Minibinder design against bacterial L-rhamnose mutarotase

Target sequence: MIRKAFRMSVHAGMHTEYERRHNPIWQELADALTAHGVRNYSIFLDPADGSLFGYAEIEDETRWAAIAQTDVCKRWWKHMREVMPARPDDSPMSVNLREVFHLD

Starting binder: GLERLAREEARQVVGLPPPEFIKALARASERVARMLEEAGDLSEAEELAVLQRFSRLYMREYQRLERERERRNQ

A model of the two together, with the target as the first chain:
């Protein structure tokens, strides 16, 4: 398993709506993530500034990248850009984080 | 600059119900993001920081104006 971590943001005033849309996420999206080898996917919110910290464990980079090409992921991005910064292709603006410690 | 823009945008949404307010903030943030992208001066991480600051300034001003509106309406 590869560990992925990334930082995103949710707009101020939209923290509750962001959380509501993830609890639960669409069943189709959950199924697509699982089918592409993703597990232990968590997103943490820092309420002080709207930073979001994503963590997921993936089987390989190719399957992880393939999620972006699914219809459900593209629909999810259009849905979520309403409450968070997004790129022109609707994907959330994000910064990859570097792992500096791990304990099994 | 960014604070003035945030105040101007927030003023336009005072009194709107929540669904319209969410859409308006998202549209304002998208306009700022396009301005930053077209300028080309910042990394994506820096642009994200500006958008975080924009939304905080926007919400602060919105809340101030809503409190004023509520006082005027008794």
């Amino acid at each position: 398993m590869i560990r992925k971590a990334f930082r995103m943001s949710v707009h101020a005033g939209m923290h509750t709506e962001y959380e509501r849309r993830h609890n639960p996420i669409w069943q189709e999206l959950a199924d697509a993530l699982t089918a592409h080898g993703v597990r232990n996917y968590s997103i943490f919110l820092d309420p002080a500034d709207g930073s979001l910290f994503g963590y997921a464990e993936i089987e390989d980079e190719t399957r992880w990248a393939a999620i972006a090409q699914t219809d459900v992921c593209k629909r999810w991005w259009k849905h979520m850009r309403e409450v968070m910064p997004a790129r022109p292709d609707d994907s959330p603006m994000s910064v990859n984080l570097r792992e500096v410690f791990h304990l099994d | 600059g960014l604070e003035r823009l945030a105040r101007e945008e927030a003023r336009q949404v005072v009194g709107l119900p929540p669904p319209e307010f969410i859409k308006a903030l998202a549209r304002a943030s998208e306009r700022v993001a396009r301005m930053l992208e077209e300028a080309g001066d910042l990394s994506e991480a820096e642009e994200l920081a500006v958008l975080q600051r924009f939304s905080r300034l926007y919400m602060r001003e919105y809340q101030r104006l809503e409190r004023e509106r509520e006082r005027r309406n008794q």

All structures and binding effects here are computed predictions that only experiments could confirm.

1. With E47Q, the binder is predicted to perform like the starting design. Position 47, on binder helix 3, only grazes target M93 as either glutamate or glutamine, so its charge seems to matter little in this setting. The starting sequence remains the working design.

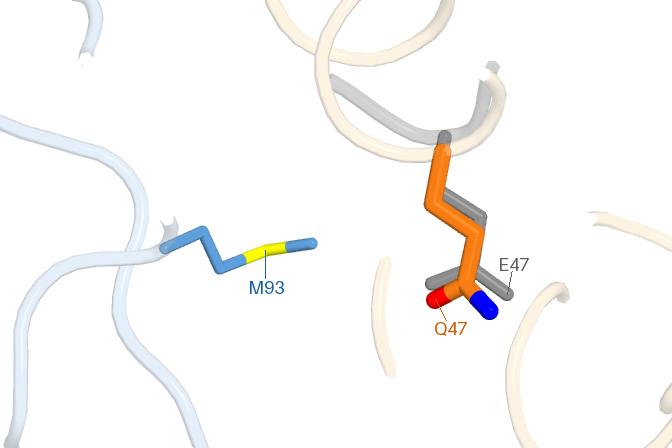
E47Q beside target M93, with the old side chain in gray, the new one in orange and the target in blue. These views use one predicted model apiece and draw its polar contacts as dashes; some don't hold up in repeat predictions, and the text doesn't count them.

2. The P19E/E30Q/E47Q variant is a better predicted binder and becomes the working design. On binder helix 2, E30 forms a salt bridge with target R81, whereas Q30 hydrogen bonds to target R81, D90 and the R87 backbone and rests against A86. An amide both donates and accepts hydrogen bonds, which may suit this patch of mixed charge. Binder Q47 now meets target M93, while position 19 makes no lasting contact. Binder R34 and E37 reach target P88, and L25 and L48 shed some contacts. The variant does not isolate any one mutation.

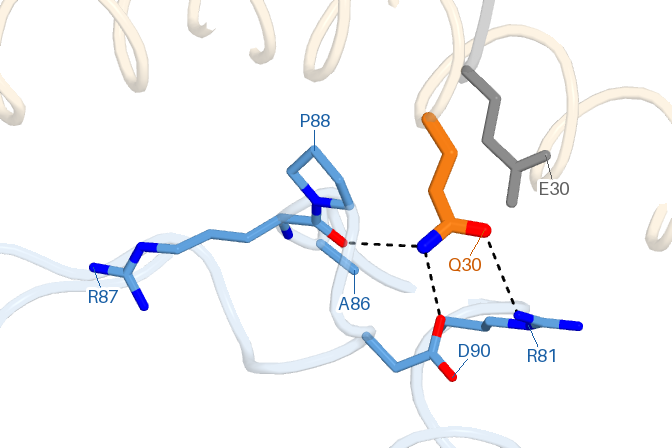
E30Q among target R81, A86, R87, P88 and D90.

3. For S55Y, predicted affinity declines sharply. On helix 3, serine hydrogen bonds to target H11 and the A12 backbone. Tyrosine keeps the backbone bond and touches both residues, but loses the bond to H11. Binder L48, R56 and M59 also lose contacts, suggesting that the ring is too bulky for the helix to sit close. S55 stays.

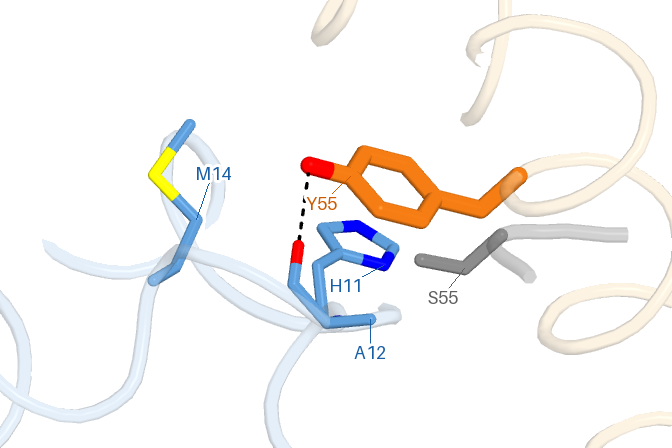
S55Y with target H11, A12 and M14.

4. In the E37A variant, modelled binding is weaker than in the working design. Alanine on helix 2 no longer reaches target P88, binder R34 loses P88 too, and binder Q30 gives up its bonds to target D90 and the R87 backbone. New contacts at target M14 and R81 apparently do not compensate, and E37 is retained.

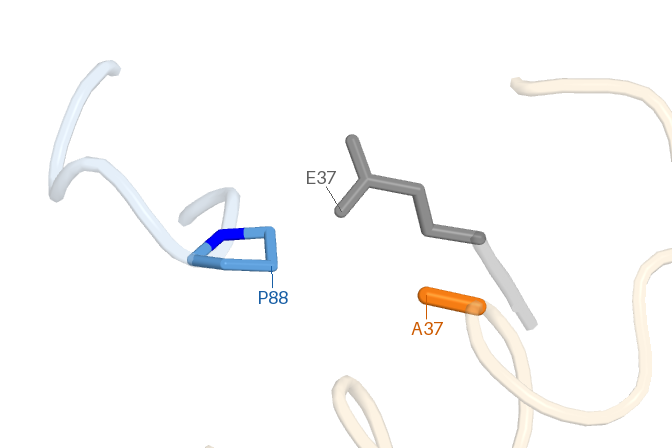
E37A with target P88.

5. The predicted grip on the target tightens with Q47E, and this return to the starting residue is carried forward. Both side chains lie against target M93, so the contacts do not explain the gain. Since the opposite swap is neutral in variant 1, the benefit in variant 2 probably comes from P19E, E30Q or both.

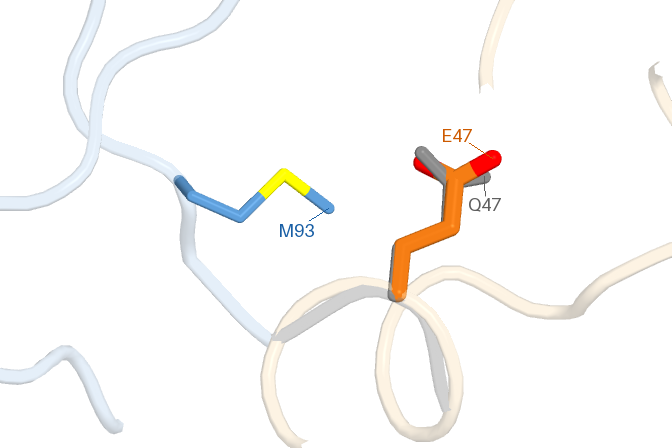
Q47E with target M93.

6. Compared with the working design, the binder carrying E47P shows a large loss of computed affinity. Proline only brushes target M93, and the salt bridge from binder E44 to target R87 disappears. Lacking a backbone amide hydrogen, proline probably distorts this part of helix 3. E47 stays.

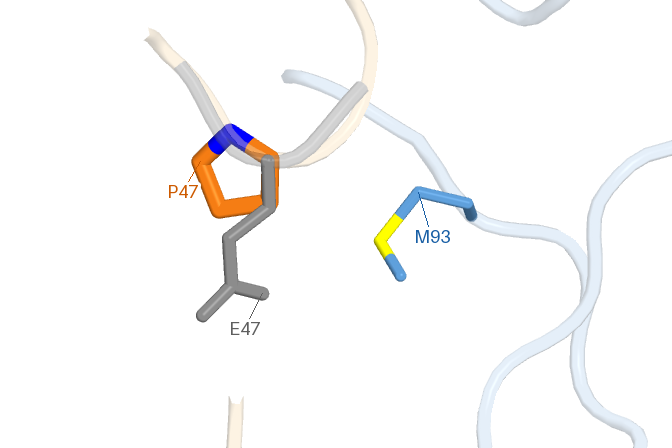
E47P with target M93.

7. With I22R, the binder is predicted to outperform the working design, and replaces it. On helix 2, isoleucine touches target M14 and E82. Arginine keeps the M14 contact, and binder A26 gains one with target R81. The improvement comes despite the nearby positive charge of target R21, perhaps because a long, flexible side chain fits better than a branched one.

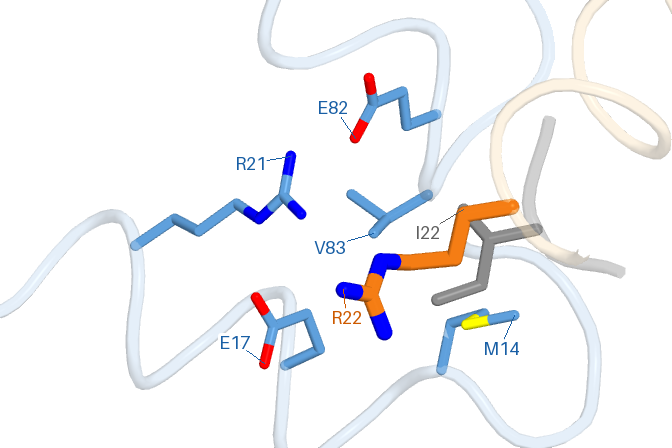
I22R among target M14, E17, R21, E82 and V83.

8. The Q30Y variant is a far worse predicted binder than the working design. Tyrosine leans on target P88 but forfeits the hydrogen bonds to target R81, D90 and the R87 backbone, and binder A26 parts from R81. Ring packing seems a poor substitute for that polar network, so Q30 remains.

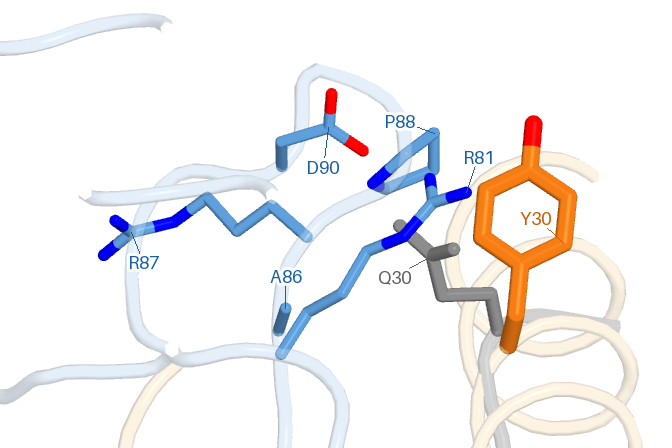
Q30Y among target R81, A86, R87, P88 and D90.

9. For R22M, predicted affinity holds steady. Methionine keeps the contact with target M14 and removes the like charge near target R21. That both residues do about equally well suggests that length and flexibility count for more here than charge. The working design keeps R22.

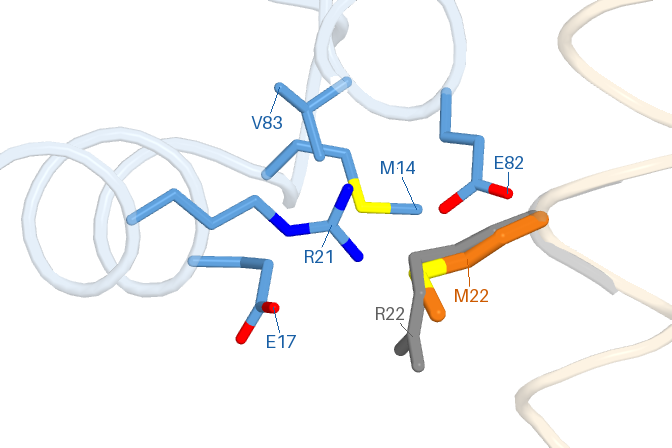
R22M among target M14, E17, R21, E82 and V83.

10. In the R56F variant, binding is expected to be about as strong as in the working design. Either side chain on helix 3 merely skims target A12, so the ring appears to find no surface to cover. The mutation is not adopted.

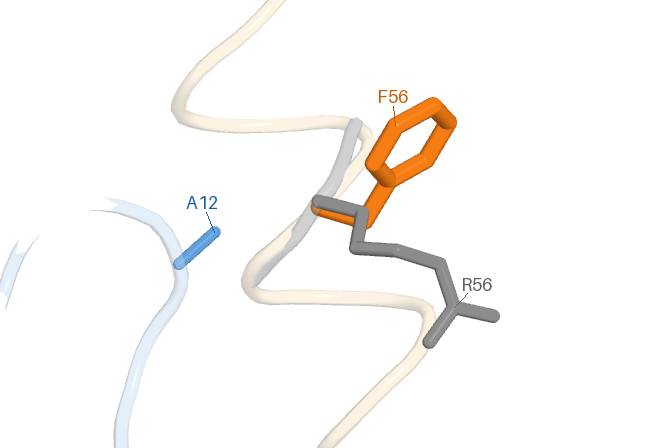
R56F with target A12.

11. The modelled grip of the E37D variant loosens. Aspartate keeps the charge but is one methylene shorter, and the contact with target P88 is lost. Together with E37A, this points to reach as the reason for glutamate's advantage. E37 stays.

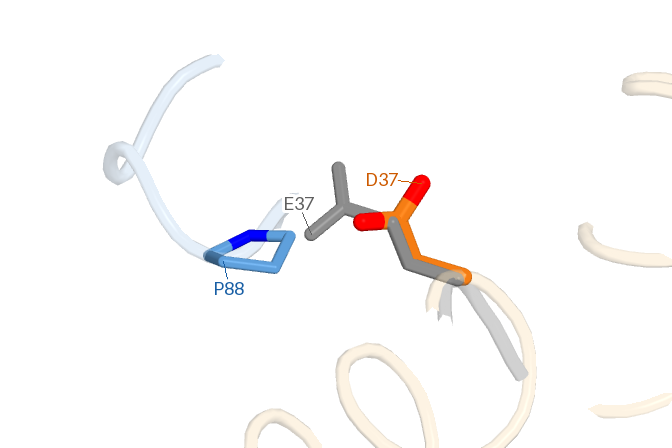
E37D with target P88.

12. Relative to the working design, the binder carrying K23Q/L51M gains predicted affinity, and both mutations are kept. Position 23, on helix 2, remains at the fringe of target E82. On helix 3, M51 covers target P85 and M93 as leucine does. Binder R22 adds a contact with target E17 and binder A26 one with E82, while binder Q30 trades its hydrogen bond to target R81 for packing. Flexible methionine may let the helices settle differently, but the two mutations are not tested separately.

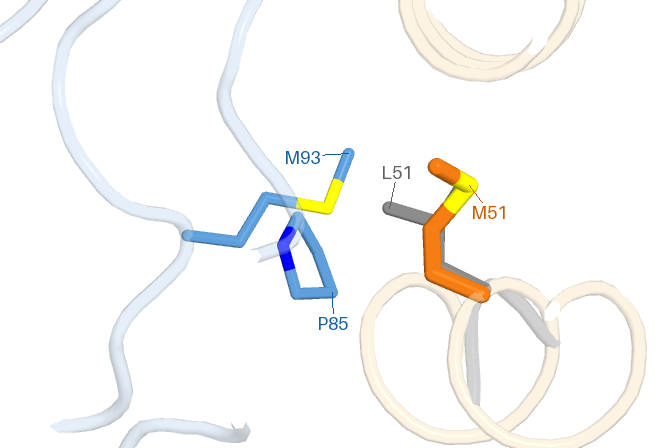
L51M with target P85 and M93.

13. With F21Q, predicted performance is about level with the working design. The helix 2 phenylalanine lies against target M14, whereas glutamine finds no stable partner. That contact seems dispensable, perhaps because binder R22 and L25 also cover M14. F21 is left in place.

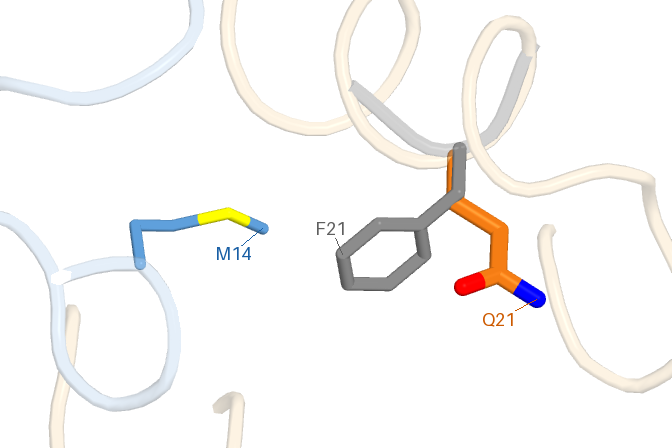
F21Q with target M14.

14. The L25S/M51V/M59I variant is a much poorer predicted binder and is dropped. S25 on helix 2 loses target H11 and M14. On helix 3, V51 loses target M93 and scarcely reaches P85, and I59 loses target A12. Binder F21 and R22 also come away from M14. Shorter side chains probably leave the nonpolar surfaces poorly covered, though no single mutation can be blamed.

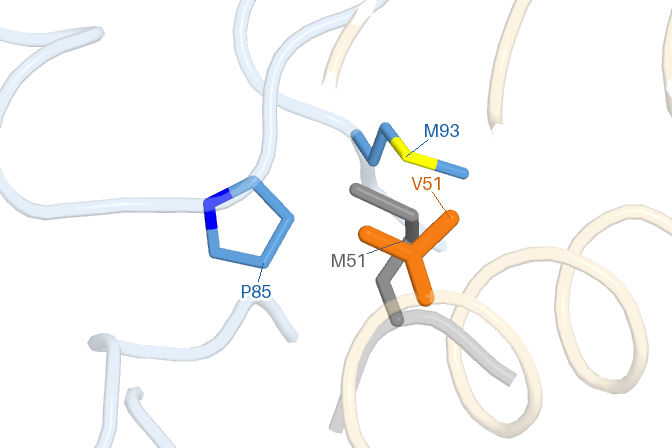
M51V with target P85 and M93.

15. For L36A/E44M/Q52E, computed affinity falls steeply, and the working design stands. The variant cannot be placed reliably on the target, so its contacts are unknown. Beforehand, L36 on helix 2 grazes target M93, while on helix 3 E44 forms a salt bridge with target R87 and Q52 hydrogen bonds to target S9. Methionine cannot form that bridge, and glutamate lacks the amide's hydrogen bond donor. Either could contribute, as could the loss of leucine's bulk.

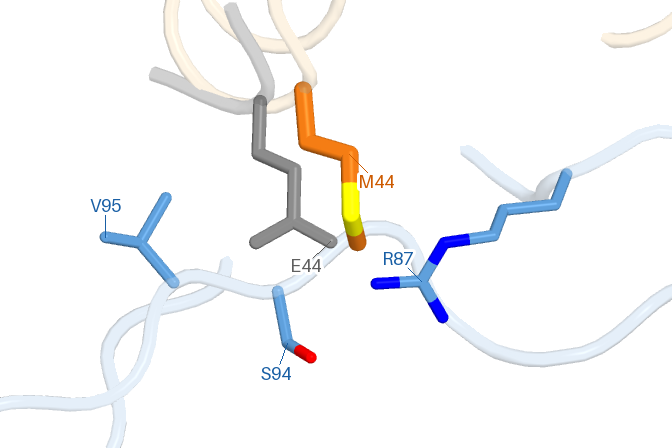
E44M, laid onto the earlier design's pose, with target R87, S94 and V95.

16. In the F21L variant, predicted binding is about as strong as in the working design. Leucine takes over the ring's contact with target M14, and, as with F21Q, an aromatic side chain appears unnecessary. F21 is retained.

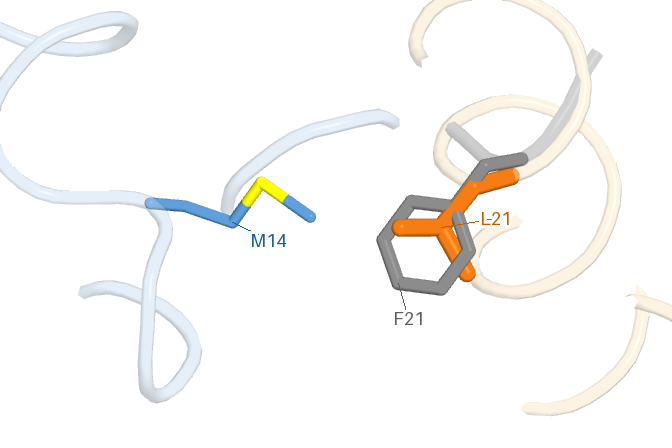
F21L with target M14.

The best design overall is variant 12, which carries P19E/I22R/K23Q/E30Q/L51M and is predicted to bind far better than the start, with a confidently modelled interface.

Final binder: GLERLAREEARQVVGLPPEEFRQALARASQRVARMLEEAGDLSEAEELAVMQRFSRLYMREYQRLERERERRNQ

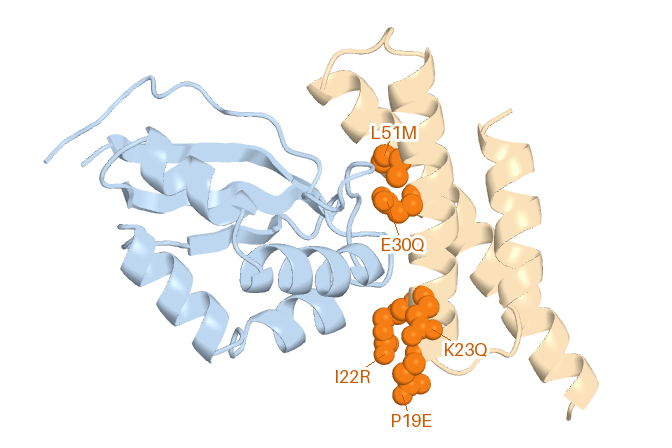
The whole final complex, with the target pale blue, the binder pale orange and side chains that differ from the start as orange spheres.

The predictions favor a binder that meets this target with helices 2 and 3. On helix 2, they favor glutamine at 30 to hydrogen bond with the target loop from R87 to D90, and glutamate at 37 to reach target P88. Position 22, beside target M14, suits a long, flexible residue such as arginine or methionine. On helix 3, they favor a small serine at 55 against target H11 and A12, and glutamate at 47.

Variants with several mutations give less direct support for sizeable nonpolar residues at binder 25, 51 and 59, which cover target H11 and M14, P85 and M93, and A12 respectively. The same caution applies to keeping binder E44 opposite target R87 and binder Q52 opposite target S9. Binder positions 21 and 56 tolerate the replacements tried. The predictions disfavor tyrosine at 30 or 55, proline at 47, a shorter side chain at 37, and trimming the nonpolar contacts together.